Engineer: The target is Myosin-12 from Dorcoceras hygrometricum, perhaps just one domain of it, and the binder is a 66-residue minibinder.
Target sequence: MADQTGDDEVFDFSNVEFTRDDLVTALNDMVKEYRKLYHSFEEAKAENMSLKSSSIESNSDEFEDIDILKTELSKLQAENEMMKDETSELKAEIEALNQLVSAWNHSSRVLHKLN
Starting binder: SSSSSSSSSEEELLRIILRIARKLARRLGIMQALLENNGVESLEDVAEMAIENMEEAEAAKSILLQ

The two are predicted to dock like this:
Amino acid sequence: MADQTGDDEVFDFSNVEFTRDDLVTALNDMVKEYRKLYHSFEEAKAENMSLKSSSIESNSDEFEDIDILKTELSKLQAENEMMKDETSELKAEIEALNQLVSAWNHSSRVLHKLN
Amino acid sequence: SSSSSSSSSEEELLRIILRIARKLARRLGIMQALLENNGVESLEDVAEMAIENMEEAEAAKSILLQ
């Protein structure tokens, strides 16, 4: 049987775990994680977890790490706007491609019947 | 062969979506770290970003499923 005695596939980029299914699974998992994150932020907001009653420790603990994370958050806000543009362009390209594929599938169905 | 005819277009699409996915994964980690360290001054802004990034992940997934 095809037991793949040529075990050099490890170096093939097309086989490196970047399949469509792998990306769908990863994105689906990220949707779930972002949804959980949203709910955690909403819960924290209702409990006022970020600010008041625990203010004794948070300001003097890992102040450099928190400042780095806040700087990264500010960059994320700007990058979110740019990413929306990139995704919109990609979505438009995919919609155009879908129309082409639909036309090919319609023609392919006709040719398939004629065979 | 028939599988090779679509491979370059699909590889380009997958590469673009992979780049988007990596950005989303990095942002997820940063926001989780901020939550865990109580480092978020405006929870409303971060919660809105979480929803926006969730929508981006859904959009990217939807593109792959078309």
């Amino acid at each position: 049987m095809a037991d793949q005695t040529g075990d050099d596939e490890v170096f093939d980029f097309s086989n490196v775990e970047f399949t469509r299914d792998d990306l769908v699974t990863a994105l689906n998992d990220m949707v779930k994680e972002y949804r959980k994150l949203y709910h955690s932020f909403e819960e924290a907001k209702a409990e006022n977890m970020s600010l008041k009653s625990s203010s004794i420790e948070s300001n003097s603990d890992e102040f450099e790490d928190i400042d780095i994370l806040k700087t990264e958050l500010s960059k994320l806000q700007a990058e979110n706007e740019m990413m929306k543009d990139e995704t919109s362009e990609l979505k438009a390209e995919i919609e155009a491609l879908n129309q082409l594929v639909s036309a090919w599938n319609h023609s392919s169905r006709v040719l398939h019947k004629l065979n | 062969s028939s599988s090779s005819s679509s491979s370059s277009s699909e590889e380009e699409l997958l590469r673009i979506i992979l780049r988007i996915a990596r950005k989303l994964a990095r942002r997820l980690g940063i926001m989780q770290a901020l939550l865990e360290n109580n480092g978020v001054e405006s929870l409303e802004d971060v919660a809105e970003m979480a929803i926006e990034n969730m929508e981006e992940a859904e959009a990217a997934k939807s593109i792959l499923l078309q």
What does the site look like?

Analyst: It is almost entirely helical. Two stretches of the target, roughly residues 20 to 45 and 69 to 98, offer a greasy surface of leucine, valine, isoleucine and methionine, with Tyr34, Tyr38 and Phe41 adding aromatic rings. Charged residues such as Arg20, Lys45, Lys84 and Glu86 border it. The binder answers with two helices, residues 10 to 35 and 41 to 65. All the structures and binding results we discuss are computed, not measured, so real binding remains unknown.

Engineer: The first candidate carries A21F in helix 1 and A47R in helix 2. How should it rank against the baseline in predicted binding?

Analyst: Below the baseline, which stays. Ala21 only grazes the target's Leu27 and Met30, while Phe21 lies against both and Ala26. Ala47 rests on target Tyr38; Arg47 also reaches Phe41 but comes close to Lys45. Repulsion between those two positive charges may be the cost, though the pair isn't separated.

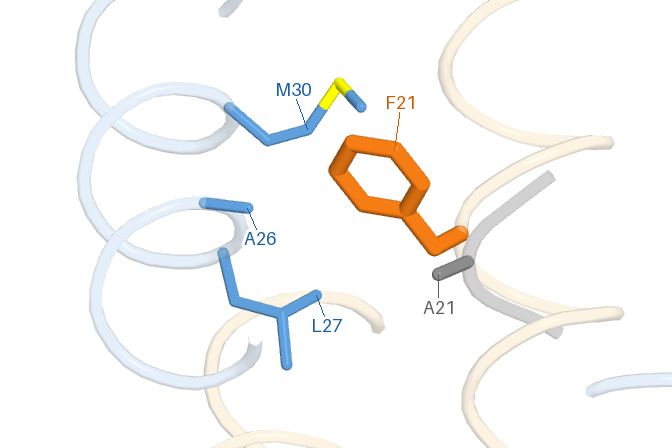
A21F beside target residues Ala26, Leu27 and Met30, with the old side chain gray, the new one orange and the target blue. Dashes in these pictures mark polar contacts in a single prediction; some don't hold up in repeat predictions, and the text doesn't count them.

Engineer: Next, L14V in helix 1 and A50S in helix 2. Does predicted binding rise?

Analyst: No, it is expected to stay flat, and the baseline is kept. Leu14 sits against the target's Arg20 and Leu23, and the shorter Val14 makes only light contact there. Ser50 keeps Ala50's place on target Tyr38. Both changes are small in size, which may be why little moves.

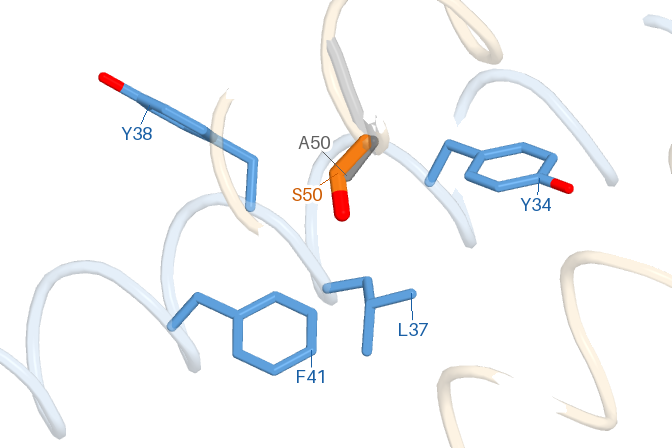
A50S near target residues Tyr34, Leu37, Tyr38 and Phe41, with the old binder laid onto the new pose.

Engineer: Now three replacements near the end of the binder: N53F and I63M in helix 2, and Q66V in the closing loop. Does this candidate enhance predicted binding?

Analyst: No, it reduces it by a large margin, so the baseline holds. Asn53 hydrogen-bonds to the target's Tyr34 and Asn80, Ile63 lies against Leu90, Lys91 and Ile94, and Gln66 hydrogen-bonds to Asn98. With the replacements, the model can't place the binder reliably, so there are no new contacts to explain the fall or to single out a culprit.

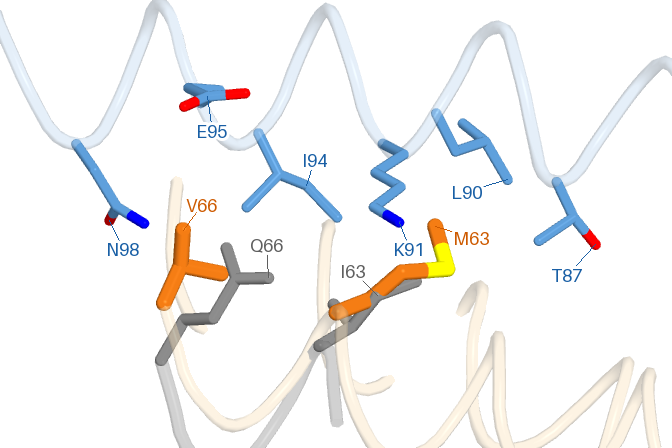
I63M and Q66V near target residues Thr87, Leu90, Lys91, Ile94, Glu95 and Asn98.

Engineer: Consider L18M in helix 1 with E58D in helix 2. Is the association predicted to be disrupted?

Analyst: No, it is predicted to be unaffected, and the baseline stays. Leu18 touches the target's Phe18 and Leu23; Met18 keeps only Phe18. Asp58, a shorter acid than Glu58, makes slighter contact with target Val31. Each swap preserves the character of the side chain, a plausible reason for the tie.

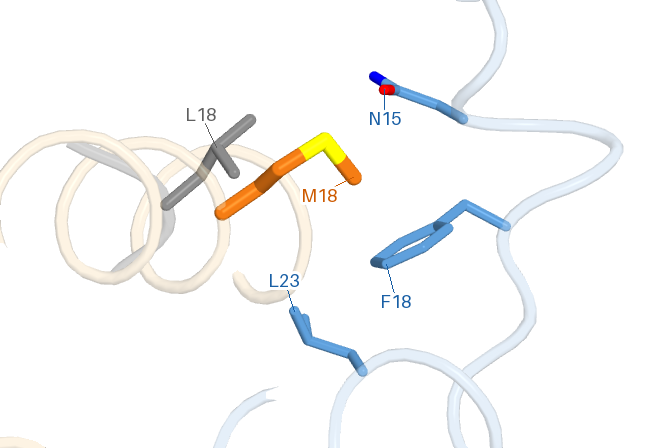
L18M beside target residues Asn15, Phe18 and Leu23.

Engineer: E52R and N53T, neighbors in helix 2. Where does this candidate rank in predicted binding?

Analyst: Far below the baseline, which is retained. Glu52 forms a salt bridge with the target's Lys84, whereas Arg52 ends up near Lys91, another positive charge. Thr53 still leans on target Tyr34 but loses Asn53's hydrogen bonds to Tyr34 and Asn80. Charge repulsion probably contributes, but the whole pose shifts and the two edits come together.

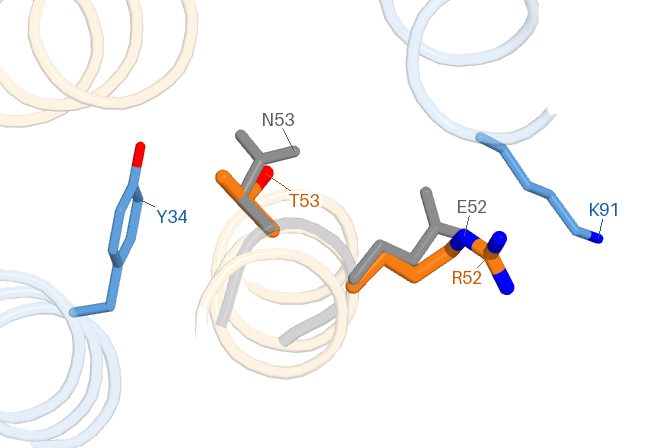
N53T and E52R near target residues Tyr34 and Lys91, with the old binder laid onto the new pose.

Engineer: L24I in helix 1 and E56K in helix 2. Does predicted binding rise?

Analyst: No, it falls steeply, and the baseline stands. Leu24 nestles among the target's Met30, Tyr34 and Met83, and its backbone hydrogen-bonds to Tyr34. Glu56 hydrogen-bonds to Thr87 and lies by Met83 and Lys84. The candidate's pose is too uncertain to read, so its contacts can't say which replacement hurts.

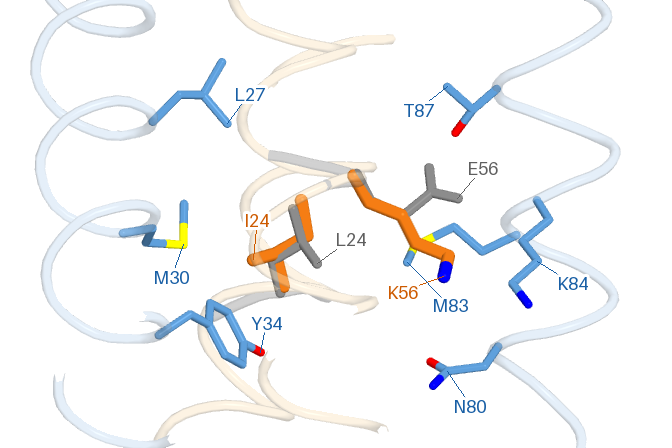
L24I and E56K near target residues Leu27, Met30, Tyr34, Asn80, Met83, Lys84 and Thr87, with the variant laid onto the earlier design's pose.

Engineer: Three replacements in the second half: V40D, S42A and E56I. Is predicted binding enhanced?

Analyst: Yes, it is enhanced, and all three carry forward into a new baseline. Asp40 settles against the target's Asn48, where Val40 only brushes Phe41. Position 42 has no steady contact before or after. Ile56 gives up Glu56's hydrogen bond to Thr87 and lies on Leu90 and Lys91 instead. A greasy side chain plausibly suits Leu90, but the pose also shifts, so the credit is shared.

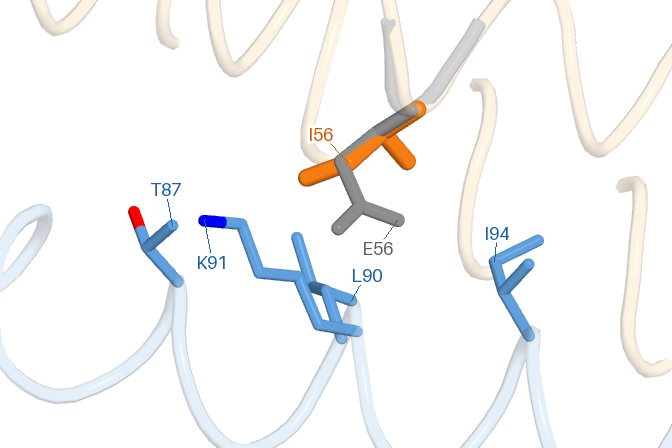
E56I beside target residues Thr87, Leu90, Lys91 and Ile94, with the old binder laid onto the new pose.

Engineer: On that baseline, L35A at the end of helix 1, with L43E and M49D in helix 2. Is the association predicted to be disrupted?

Analyst: No, it is expected to be unaffected, and the baseline remains. Ala35 keeps target Phe41 but drops Ser40. Glu43 loses Leu43's contacts with Phe41 and Ala44. Asp49 leaves Asn80 and Met83 but forms a salt bridge with Lys84. That charge pairing may offset some of the lost greasy contact.

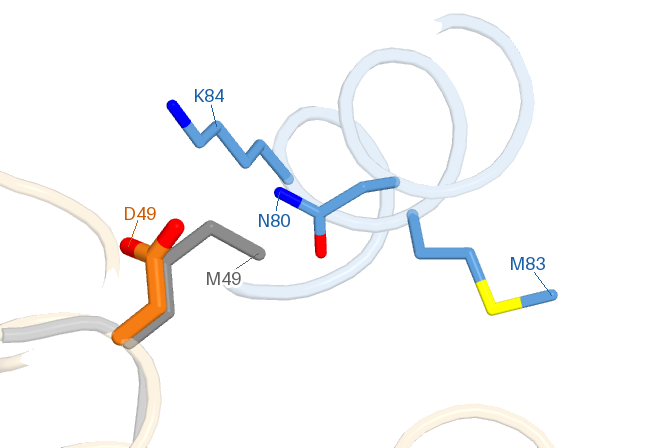
M49D beside target residues Asn80, Met83 and Lys84.

Engineer: I16R and A21F, both in helix 1. How does this candidate rank in predicted binding?

Analyst: Above the baseline, so both replacements are carried forward. Ile16 rests on the target's Leu97; Arg16 keeps that contact and adds a salt bridge with Glu93. Ala21 touches target Phe13, while Phe21 fills in against Leu23, Ala26, Leu27 and Met30. The new pairing of opposite charges likely helps, but this candidate can't divide the gain. A21F also appears in the lower-ranked pair with A47R, so its own effect stays open.

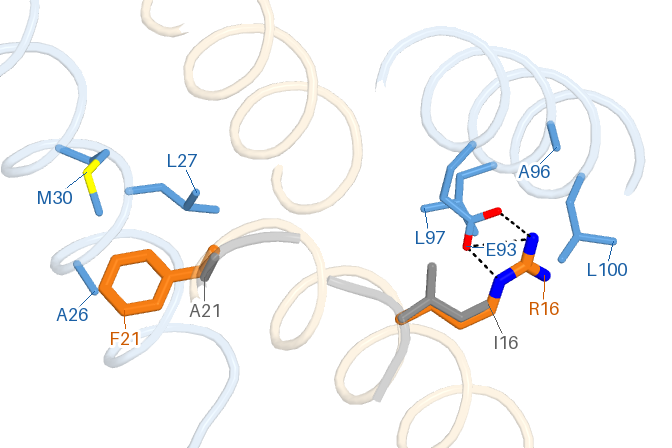
A21F and I16R near target residues Ala26, Leu27, Met30, Glu93, Ala96, Leu97 and Leu100.

Engineer: D40S and E44G, early in helix 2. Does predicted binding rise?

Analyst: No, it is predicted to stay flat, and the baseline is unchanged. Ser40 loses Asp40's hydrogen bond to target Asn48, and Gly44 has only faint contact with Lys45, where Glu44 rests. These polar contacts at the edge seem to carry little weight.

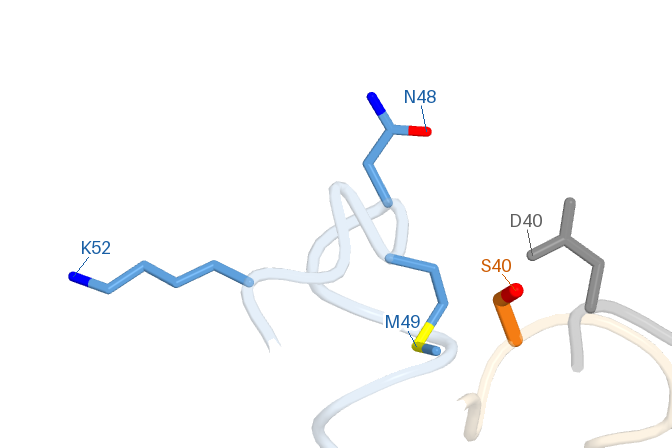
D40S near target residues Asn48, Met49 and Lys52.

Engineer: I17Q and L24F in helix 1, with K61Q in helix 2. Does this enhance predicted binding?

Analyst: No, it reduces it severely, and the baseline stays. Ile17 sits on the target's Leu23. Leu24 touches Met30, with a backbone hydrogen bond to Tyr34. Lys61 lies along Val24 and Leu27 and hydrogen-bonds to Asn28. The model loses a dependable pose for the candidate, so the contacts leave the cause unresolved.

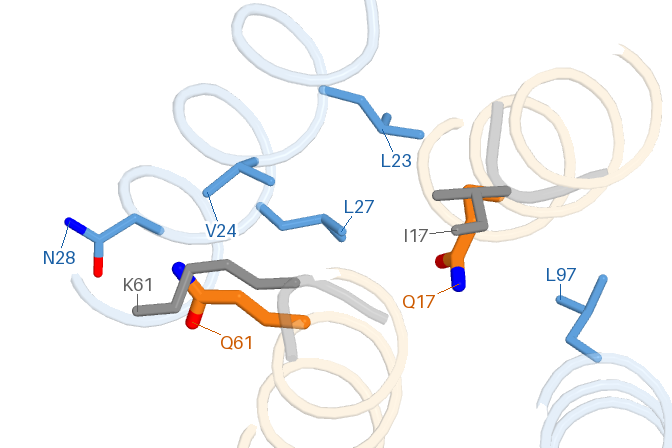
K61Q and I17Q near target residues Leu23, Val24, Leu27, Asn28 and Leu97.

Engineer: L18A in helix 1, with E41L and K61R in helix 2. Is the association predicted to be disrupted?

Analyst: No, it is modelled as unaffected, and the baseline holds. Ala18 keeps target Leu23 but gives up Phe18. Leu41 gains contact with Leu73 and Gln77, where Glu41 has none. Arg61 retains every contact of Lys61, including the hydrogen bond to Asn28, probably because both are long and positively charged.

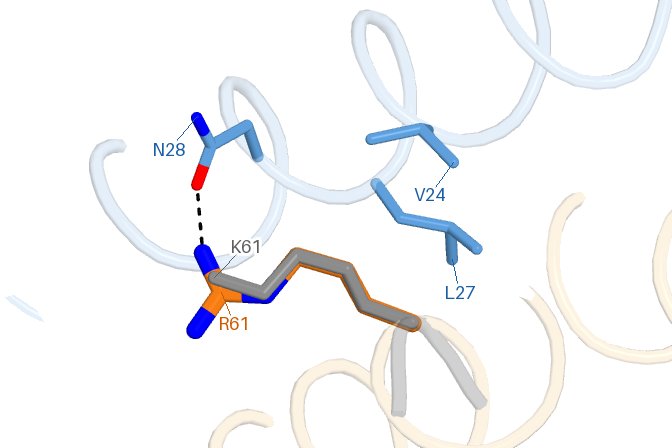
K61R beside target residues Val24, Leu27 and Asn28.

Engineer: E44Q, A47W and N53F, all in helix 2. Where does this candidate rank in predicted binding?

Analyst: Below the baseline, which stays. Gln44 loses target Lys45. Trp47 spreads from Tyr38 onto Phe41, Glu42 and Lys45. Phe53 stays on Tyr34 and adds Met83 and Thr87, but loses Asn53's hydrogen bond to Tyr34. More contact doesn't bring a better prediction here; the lost polar contacts may matter, though the trio isn't separated.

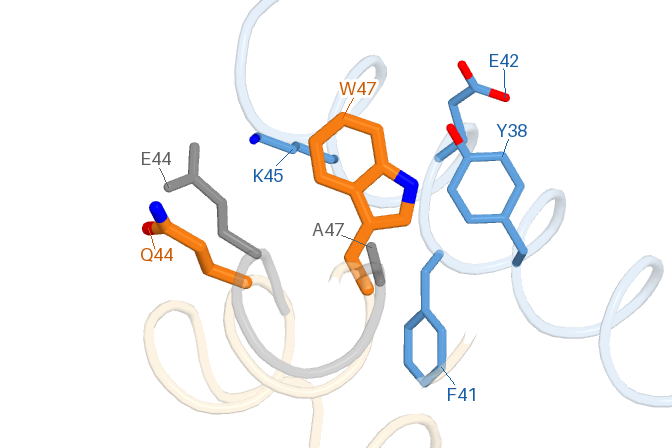
A47W and E44Q near target residues Tyr38, Phe41, Glu42 and Lys45.

Engineer: R16I, R26K and L34I, all in helix 1. Does predicted binding rise?

Analyst: No, it falls, so the baseline is kept. Ile16 still touches target Leu97 but loses Arg16's salt bridge with Glu93. Lys26 loses Arg26's salt bridge with Glu86. Ile34 keeps Leu76 and trades Asn80 for Phe41. Losing two charge pairs is a likely reason, shared among the edits.

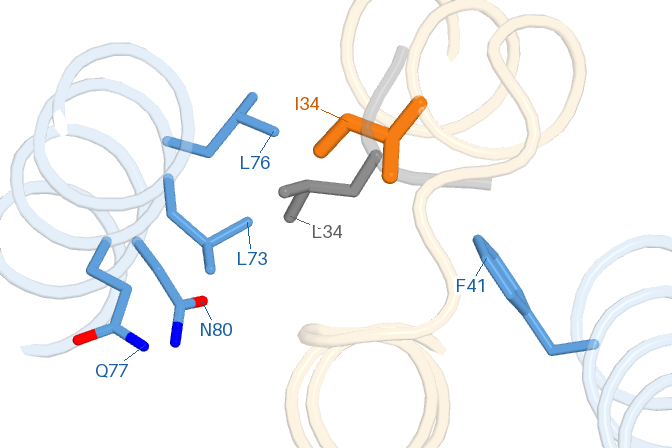
L34I near target residues Phe41, Leu73, Leu76, Gln77 and Asn80.

Engineer: R27V in helix 1 and V46L in helix 2. Is predicted binding enhanced?

Analyst: No, it is reduced, and the baseline remains. Arg27 forms a salt bridge with the target's Glu86 and hydrogen-bonds to Thr87 and to the backbone of Met83. Val27 keeps only greasy contact with Met83. Leu46 stays on Phe41, as Val46 does. The lost charge and hydrogen bonds at 27 are the likelier cause.

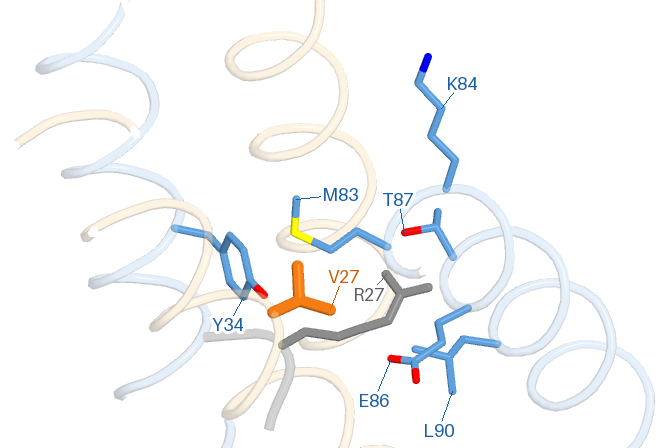
R27V near target residues Tyr34, Met83, Lys84, Glu86, Thr87 and Leu90.

Engineer: I30V in helix 1 and I56A in helix 2. Is the association predicted to be disrupted?

Analyst: Yes, it is predicted to be disrupted, and the baseline stays. Val30 holds target Met83 and adds Glu79. Ala56 only skims Leu90 and Ile94 and loses Lys91, all of which Ile56 covers. The smaller side chain at 56 probably leaves greasy surface uncovered.

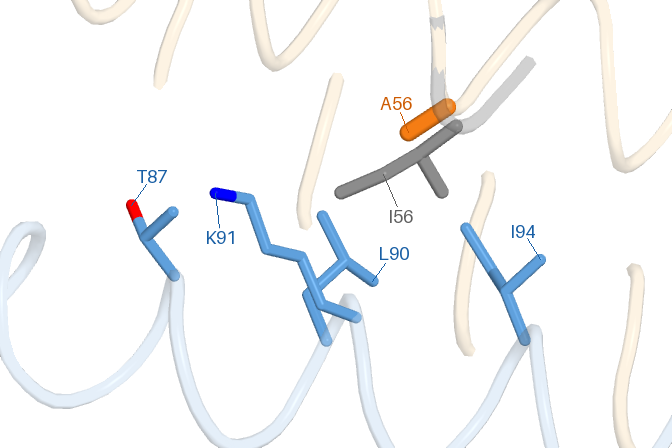
I56A beside target residues Thr87, Leu90, Lys91 and Ile94.

Engineer: M31G in helix 1 and D45I in helix 2. How does this candidate rank in predicted binding?

Analyst: Above the baseline, and both replacements are carried forward. Gly31 keeps a trace of contact with target Leu37 but gives up Met31's hold on Phe41 and Met83. Ile45 exchanges Asp45's salt bridge with Lys84 for contact with Asn80. Nearby, Leu35 and Val46 now reach Leu37. The contacts don't clearly explain the gain, and neither edit can claim it.

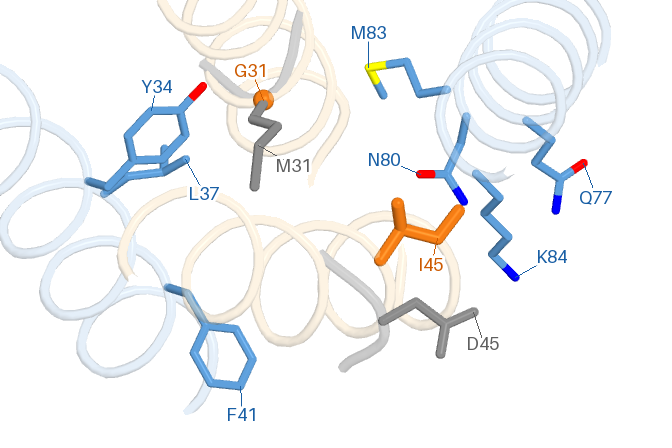
M31G and D45I near target residues Tyr34, Leu37, Phe41, Gln77, Asn80, Met83 and Lys84.

Engineer: R27W in helix 1 and I63M in helix 2. Does predicted binding rise?

Analyst: No, it falls sharply, and the baseline holds. Trp27 still covers the target's Met83 and Glu86 but loses Arg27's salt bridge and hydrogen bonds. Met63 keeps Ile94, Leu97 and Val101 and loses Asn98. Tryptophan has no charge to pair with Glu86, a probable part of the loss.

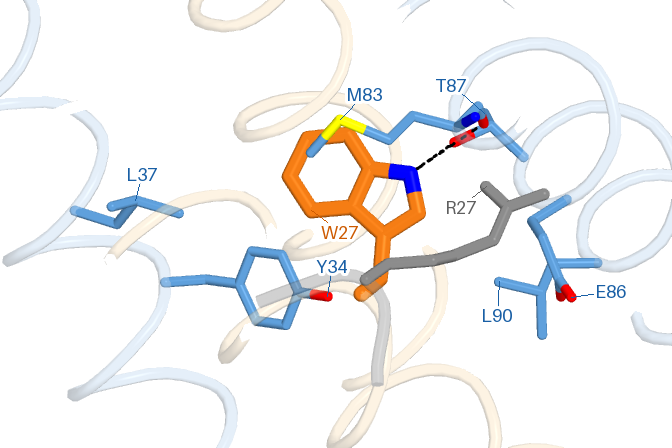
R27W near target residues Tyr34, Leu37, Met83, Glu86, Thr87 and Leu90.

Engineer: E10Q at the start of helix 1 and E58A in helix 2. Does this enhance predicted binding?

Analyst: No, predicted binding is unaltered, and the baseline stays. Gln10 loses Glu10's salt bridge with target Arg20, and Ala58 makes only slight contact with Val31. Both positions appear to contribute little.

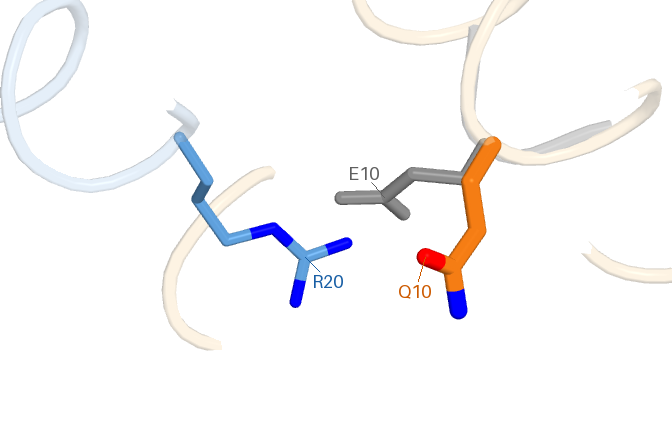
E10Q beside target residue Arg20.

Engineer: Which design is the overall best?

Analyst: The baseline with I16R, A21F, M31G, V40D, S42A, D45I and E56I, which is predicted to bind far better than the start.
Final binder: SSSSSSSSSEEELLRRILRIFRKLARRLGIGQALLENNGDEALEIVAEMAIENMEIAEAAKSILLQ

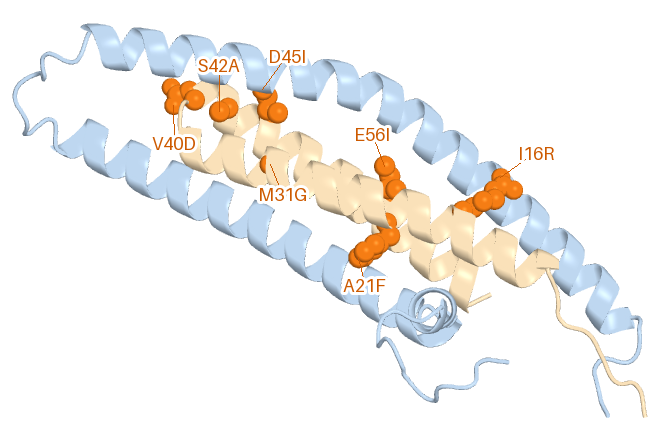
The whole final complex, target pale blue and binder pale orange, with the side chains that differ from the start as orange spheres.

Engineer: What does this target want from a binder?

Analyst: The predictions favor a greasy core with well-placed charges around it. Arg27 has the clearest case: both valine and tryptophan there come with losses, and only arginine pairs with target Glu86. Arg16 facing Glu93 is also favored, since gaining it accompanies a rise and losing it a fall. At 56, isoleucine against Leu90 looks better than glutamate, lysine or alanine, though always in mixed company.

Leu24, by Met30 and Tyr34, and Ile63, by Ile94 and Leu97, are best left alone: every candidate that changes them drops far. Asn53, beside Tyr34, is also worth keeping, as threonine and phenylalanine both come with losses. Phe21 suits the patch of Ala26, Leu27 and Met30, but its record is mixed. Gly31 and Ile45 are favored only as a pair.

Avoid adding positive charge near the target's Lys45, Lys84 and Lys91, and be wary of large side chains at 47, where arginine and tryptophan both sit in lower-ranked candidates. Positions 10, 14, 18 and 58 tolerate the modest changes tried, and 61 accepts arginine for lysine, so they offer room to vary but little expected gain.